# A nanobody against a Microbacterium DUF3846 protein

The binder covers a surface of strands, loops and parts of helices on a DUF3846 domain-containing protein from Microbacterium, where acidic side chains lie among hydrophobic ones. All structures and outcomes here come from computation, with no experimental measurement.

Target sequence: MVQGIIIPADNTAPLRTSMLDSLEDCQRAVGGWIEAVDIPDLGVTMYVNDEGLIRDLPFNRRATFLWRFHVPQARDARLVGDVAVVGLTDDEGENTELPIELGRRLVEPGVYRVRTREHGGSRWHEEPIDRDDYLETVVWAALLQEMSPALEVRIERVEDESDQP

Starting nanobody: QLQLVESGGGLVQAGGSLRLSCTASGFVKRMGWFRQGPGKEREFVASIHISLNFTYYADSVKGRFTISRDNAKNTLYLQMNSLKSEDTAVYYCAAEELRSNTRGFEFDYWGKGTRVTVSS

Co-folded model of the target and the binder:
């Protein structure tokens, strides 16, 4: 049994946990034929709808910017429809468990902050925005990165900062 | 059933440029270019997932080659710049049909290839 997360294309709908063991489970969650795309830095695979040429599905803002922020090659990508997220698929192509810390970020509220650094610089600067939703923080960070290509952008969880010097 | 027709190969001097074309006879979800140099295995060059608008490049060609597509003509292009002698190969167009399995980079259809020779 592999637990994963569904990111609905409807931005007002909350993320959902789901059991995503089989190809059929992922196709049902996505509502069609799927493509697997990896985000290695997060340790996940996203299953995304690949029928956009023949179906008029809504833009998935949260999943699109999650992919763009972490995968430079995805900068022009556009994901549509609901998206299923599991841990990185193994060498056999089987789904793995979503990394537990990422799962917590996706479904539980927290306090998130964005930091920026000029490319090649040494000092990180804190953006003055606190957000309680991880994916909304990712969307904003991705947009900031696109508007200011000279900046490196990172997301930090504030509670970890309060525990560390 | 799906047919892929390449064109644009030829002889070009090192440092030069060449554009390859490939026309597909039907709908596909992914198209790409592979090449096979003398005495070498066929290797991946570049690909595009059409609906996702997502491109991949082999490290050996990043920054020099650009894959693109004309949707109206159902035609894939490979713009090859700053060519080197190591780029000498037969270049194959490949395609993955719409509604195939979930793992990418399994190409179902292949063209006959077009030869690119880079002279020093």
């Amino acid at each position: 049994m592999v637990q994963g997360i569904i990111i609905p294309a409807d931005n007002t709908a909350p993320l959902r946990t789901s059991m995503l063991d089989s190809l059929e489970d992922c196709q049902r969650a996505v509502g069609g034929w799927i493509e697997a795309v990896d985000i290695p830095d997060l340790g996940v695979t996203m299953y995304v709808n690949d029928e956009g040429l023949i179906r008029d599905l809504p833009f998935n803002r949260r999943a699109t910017f999650l992919w763009r922020f972490h995968v430079p090659q995805a900068r022009d990508a556009r994901l549509v429809g609901d998206v299923a997220v599991v841990g990185l698929t193994d060498d056999e192509g089987e789904n793995t468990e979503l990394p537990i810390e990422l799962g917590r970020r996706l479904v539980e509220p927290g306090v998130y902050r964005v930091r920026t650094r000029e490319h090649g610089g040494s000092r990180w600067h804190e953006e003055p925005i606190d957000r309680d939703d991880y994916l909304e923080t990712v969307v904003w960070a991705a947009l900031l990165q696109e508007m200011s290509p000279a900046l490196e952008v990172r997301i930090e969880r504030v509670e970890d900062e309060s525990d560390q010097p | 059933q799906l047919q892929l027709v390449e064109s644009g190969g030829g002889l070009v001097q090192a440092g030069g440029s060449l554009r390859l074309s490939c026309t597909a006879s039907g709908f596909v979800k992914r198209m790409g270019w592979f090449r096979q140099g003398p005495g070498k295995e066929r290797e991946f060059v570049a690909s595009i997932h059409i609906s996702l608008n997502f491109t991949y490049y082999a490290d050996s060609v990043k920054g020099r080659f650009t894959i693109s597509r004309d949707n109206a003509k159902n035609t894939l292009y490979l713009q090859m710049n700053s060519l080197k002698s190591e780029d000498t190969a037969v270049y194959y167009c490949a395609a993955e049909e719409l509604r195939s399995n979930t793992r990418g980079f399994e190409f179902d259809y292949w063209g006959k290839g077009t030869r690119v020779t880079v002279s020093s």

Residues are numbered sequentially along each chain, without an antibody scheme. Each variant makes two replacements in the baseline, the best binder so far, so neither can be judged alone.

## Around the target's Glu35 and Trp67

What happens with L52Y and T102R?

Prediction: The variant is a poorer predicted binder. Binder Leu52 rests against target Glu35 and Val48, while binder Thr102 has no steady partner. The variant cannot be placed confidently, so its contacts are unknown, but tyrosine may fit badly in leucine's space.

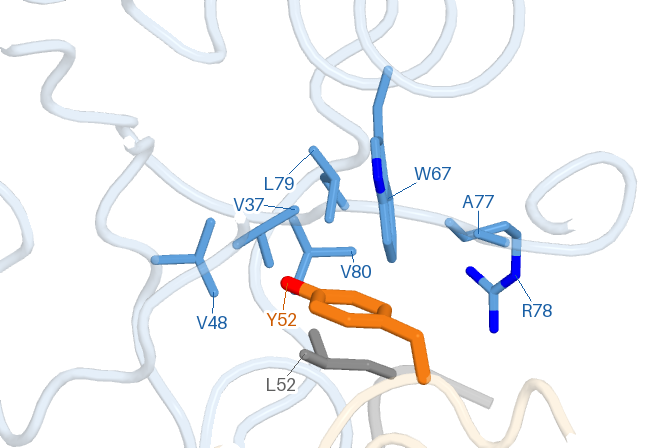
L52Y, with the old side chain gray, the new one orange and target residues, including Val48, Trp67 and Arg78, blue. Each close-up shows one of several predicted models, with close polar atoms joined by dashes; the text goes by what most predictions agree on, which may be fewer bonds.

How do K29H and F54M fare?

Prediction: They make a poorer predicted binder. Binder Lys29 forms salt bridges with target Glu35 and Asp50, and binder Phe54 lies against target Trp67, Gln73 and Ala74. No reliable pose emerges, though a mostly uncharged histidine would probably replace lysine poorly beside these acids.

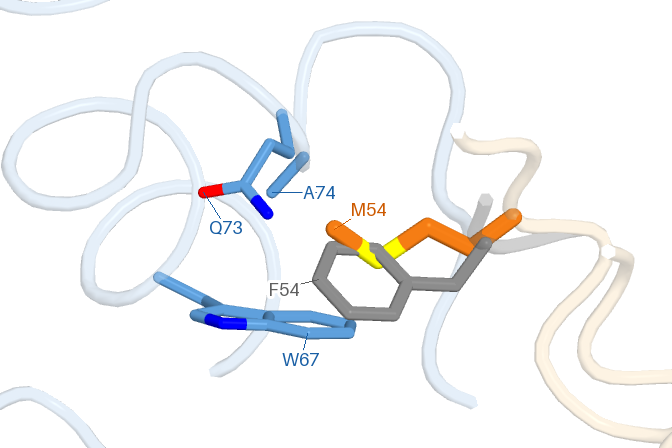
F54M beside target Trp67, Gln73 and Ala74.

What about N53H with N101L?

Prediction: This is also a poorer predicted binder, and the starting design remains the baseline. Binder Asn53 hydrogen-bonds to the backbone of target Asp76, whereas binder Asn101 makes no lasting contact. Histidine may miss that bond, but the variant's placement is too uncertain to tell.

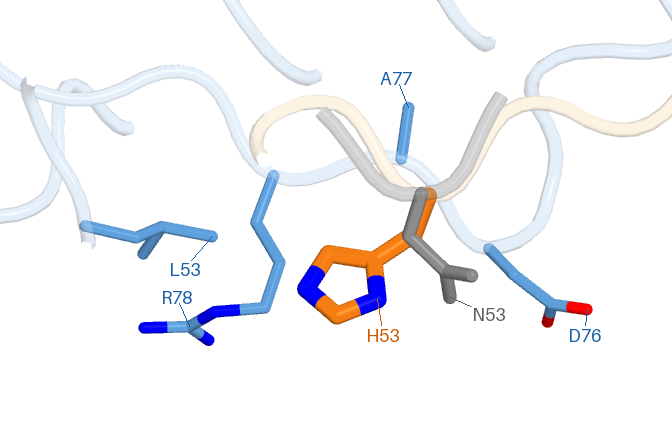
N53H near target Asp76, Ala77 and Arg78.

## The target's Ile34 strand and the surfaces at Val48 and Leu53

What do S100K and T102I do?

Prediction: They give a better predicted binder, which becomes the baseline. Where the binder's Thr102 had no steady contact, Ile102 nestles against target Leu23 and Ile34 and forms a backbone-to-backbone hydrogen bond with target Ala36. Binder Ser100 only grazed target Trp33, and Lys100 finds no regular partner. Elsewhere, binder Arg99 gains packing against target Glu51, and binder Ser51 loses it against target Gly52. Covering hydrophobic surface with isoleucine seems the likeliest benefit.

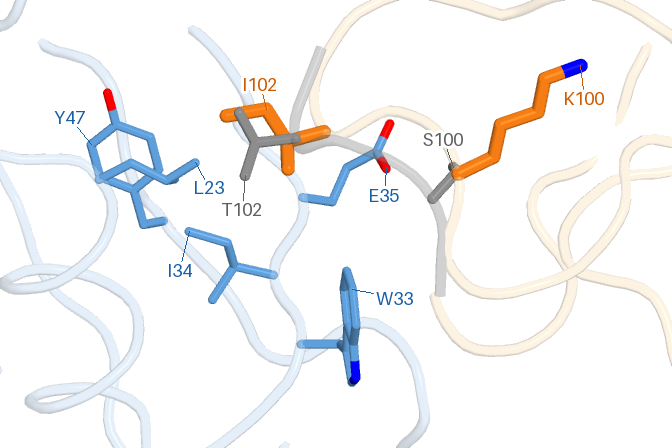
T102I and S100K with target Leu23, Trp33 and Ile34.

What follows from L52E and F54A?

Prediction: The result is a much poorer predicted binder. In the baseline, Leu52 touches target Glu35, Val48 and Trp67 and pairs its backbone with that of target Arg78, while binder Phe54 covers the target's Trp67 patch. The variant has no dependable pose. Glutamate would bring negative charge into hydrophobic and acidic surroundings, and alanine would offer little surface for packing.

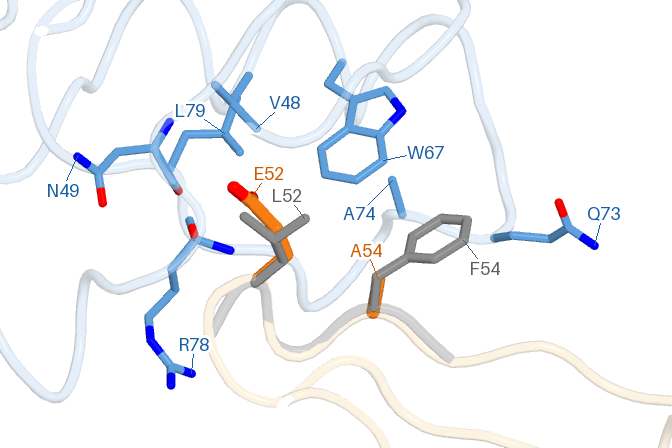
L52E and F54A laid onto the baseline's pose, near target Val48, Trp67 and Gln73.

How does the binder respond to R99G and I102T?

Prediction: It becomes a poorer predicted binder. Binder Arg99 leans on target Trp33 and forms a salt bridge with target Glu51, whereas glycine merely brushes the tryptophan. Binder Thr102 hydrogen-bonds to target Glu35 but gives up isoleucine's packing and backbone bond. Binder Arg103 also loses its salt bridge to target Asp38. New contacts from binder Ser51 and Asn101 apparently do not compensate.

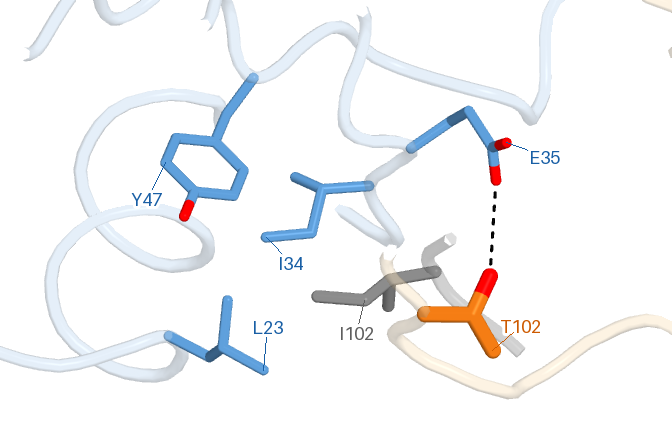
I102T among target Leu23, Ile34, Glu35 and Tyr47.

What is the effect of I50Y and I102W?

Prediction: A far poorer predicted binder results. Binder Ile50 sits against target Leu53, and binder Ile102 against target Leu23 and Ile34. Large aromatic rings may crowd either site, although there is no trustworthy pose to confirm this.

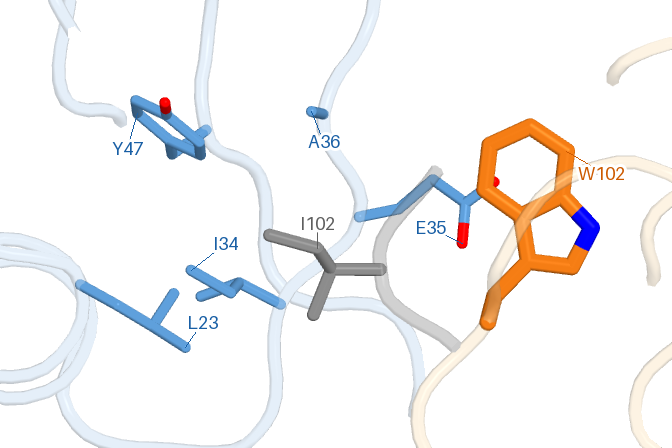
I102W laid onto the baseline's pose, near target Leu23, Ile34 and Ala36.

What comes of I50L and F54V?

Prediction: This variant is a better predicted binder, and both replacements are carried forward. Binder Leu50 keeps the contact with target Leu53. Binder Val54 still meets target Trp67 but trades target Gln73 and Ala74 for Ala77, while binder Arg99 loses its packing against target Glu51. Compact hydrophobic side chains may fit more comfortably here, though the contacts do not clearly explain the gain.

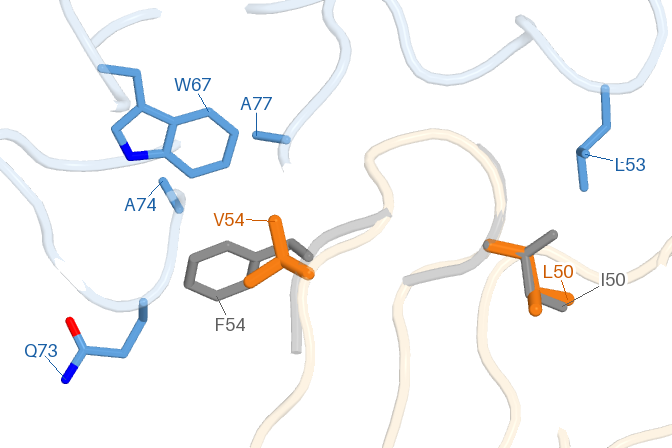
F54V and I50L with target Leu53, Trp67 and Ala77.

## The target's acidic residues and their neighbours

How do K29R and K100S compare with the baseline?

Prediction: They yield a poorer predicted binder. Binder Arg29 retains lysine's salt bridges to target Glu35 and Asp50. Binder position 100 loses only a faint touch on target Trp33, and binder Arg99 adds a salt bridge to target Asp50. These contacts leave the decline unexplained.

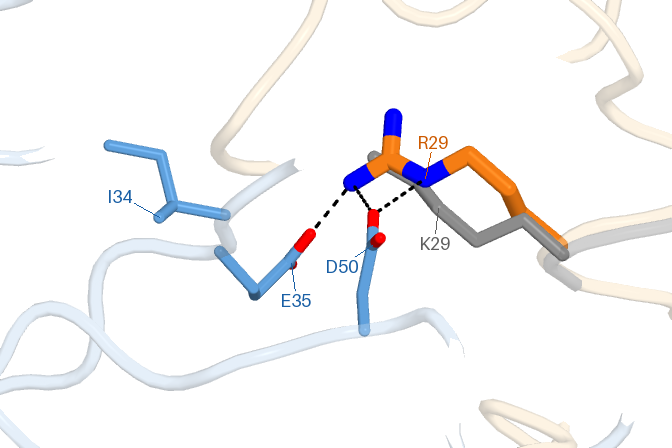
K29R beside target Ile34, Glu35 and Asp50.

What happens with V28S and E97Q?

Prediction: The variant is a much poorer predicted binder. Binder Val28 hardly reaches target Leu53, and binder Glu97 has no steady target partner, yet the variant cannot be positioned reliably. Direct contacts do not account for this; either residue might help shape the binder's own loops.

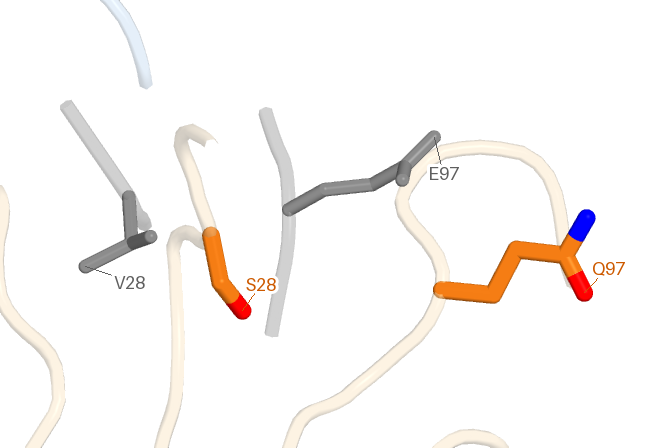
V28S and E97Q, with no target residue close enough to be drawn.

And with L52V and R103T?

Prediction: These give a far poorer predicted binder. Binder Leu52 spans target Glu35, Val48 and Trp67, while binder Arg103 forms a salt bridge with target Asp38 and a hydrogen bond with target Thr89. The new arrangement is uncertain, but valine may lack leucine's reach, and threonine cannot supply arginine's charge.

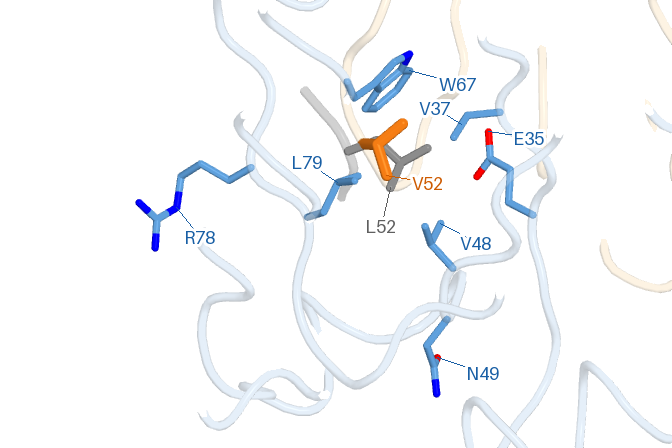
L52V near target Glu35, Val48, Trp67 and Arg78.

Where do S51K and R103S lead?

Prediction: They lead to a much poorer predicted binder, leaving the baseline unchanged. Binder Ser51 lies against target Asp50, and binder Arg103 engages target Asp38 and Thr89. No convincing pose is found. Lysine may be too large at position 51 despite the nearby acid, and serine at 103 could not keep the salt bridge.

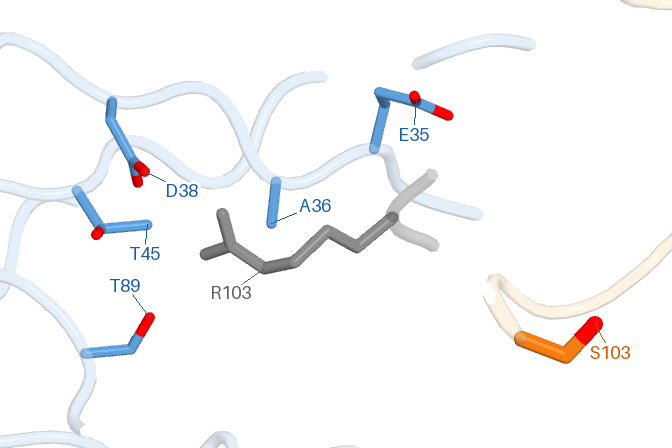
R103S laid onto the baseline's pose, near target Asp38, Thr45 and Thr89.

## From the target's Leu53 loop to Leu23

What do F27V and F107P bring?

Prediction: They produce a better predicted binder, which is the new baseline. Binder Phe27 rested on target Ile54, whereas Val27 only skims target Leu53 and Ile54. Binder position 107 has no steady target contact before or after, and binder Lys29 gains packing against target Asp50. The benefit may be indirect, perhaps through proline restricting the shape of its loop.

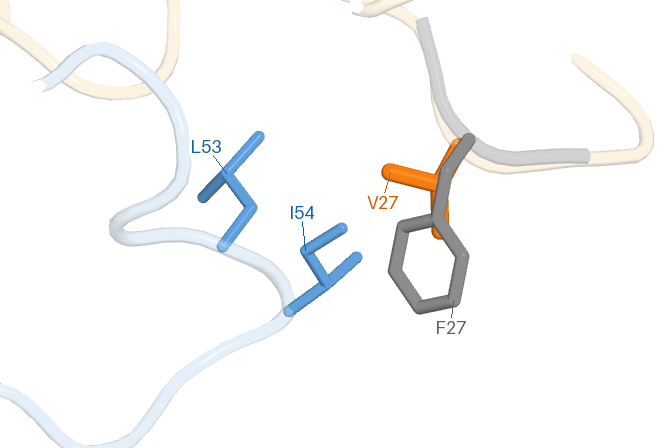
F27V beside target Leu53 and Ile54.

How does K29R fare alongside L50F?

Prediction: The pair makes a far poorer predicted binder. Binder Arg29 keeps the salt bridges but not lysine's packing against target Asp50. Binder Phe50 presses on target Leu53, which leucine only grazes in this baseline. Binder Ser51 and Ile102 gain contacts, while binder Arg99 loses its salt bridge to target Glu51. The larger side chains may shift the interface unfavorably, so added contacts need not mean improvement.

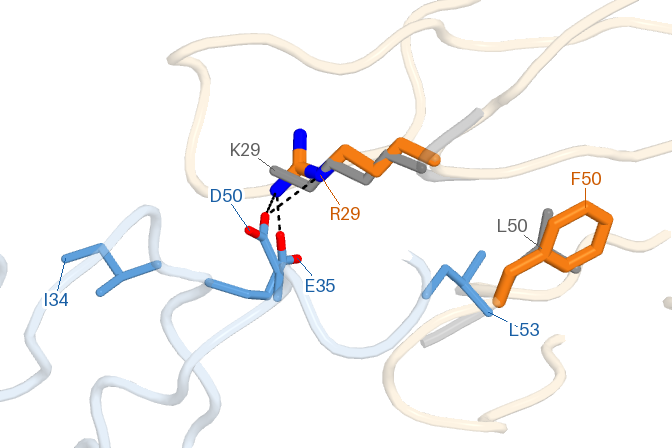
K29R and L50F with target Glu35, Asp50 and Leu53.

What results from V28A and I102S?

Prediction: This is a much poorer predicted binder. Binder Ala28 grazes target Leu53, as valine did. Binder Ser102 only brushes target Glu35 and Ala36, losing isoleucine's backbone bond and its packing against target Leu23 and Ile34. That loss probably outweighs a new contact between binder Asn101 and target Trp33.

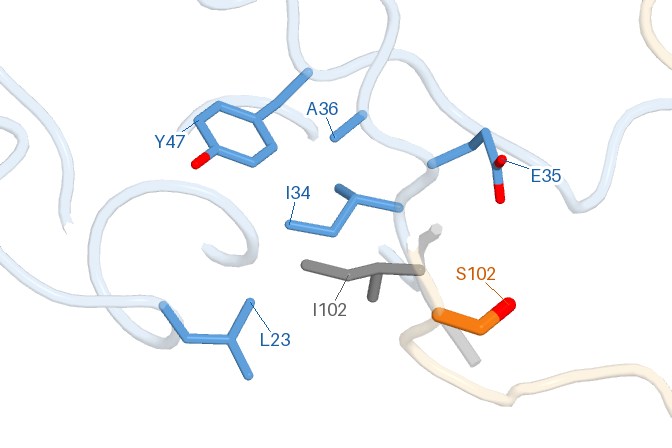
I102S among target Leu23, Ile34, Glu35 and Ala36.

## The whole interface

The best design carries F27V, I50L, F54V, S100K, T102I and F107P. It is a far better predicted binder than the starting nanobody, with a moderately confident modelled interface.

Final sequence: QLQLVESGGGLVQAGGSLRLSCTASGVVKRMGWFRQGPGKEREFVASIHLSLNVTYYADSVKGRFTISRDNAKNTLYLQMNSLKSEDTAVYYCAAEELRKNIRGFEPDYWGKGTRVTVSS

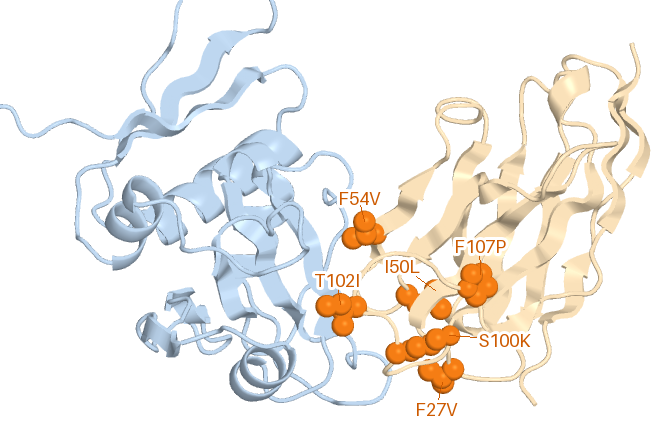
The final complex, with the target pale blue, the binder pale orange and side chains that differ from the start as orange spheres.

The predictions favor positive charges facing the target's acids: binder Lys29 at target Glu35 and Asp50, and binder Arg30, Arg99 and Arg103 at target Glu35, Glu51 and Asp38, respectively. They also favor medium-sized aliphatic side chains on the hydrophobic patches: binder Leu52 at target Val48 and Trp67, binder Val54 at target Trp67, and binder Ile102 at target Leu23 and Ile34. Hydrogen bonds from binder positions 51, 52, 53 and 102 to the target's backbone complete the fit.

Allowing for the pairing of replacements, the predictions argue against aromatic rings at binder positions 50, 52 and 102, polar side chains at 102, and exchanging Lys29, Leu52, Arg99 or Arg103. They also favor keeping binder Val28 and Glu97, although these have little or no contact with the target.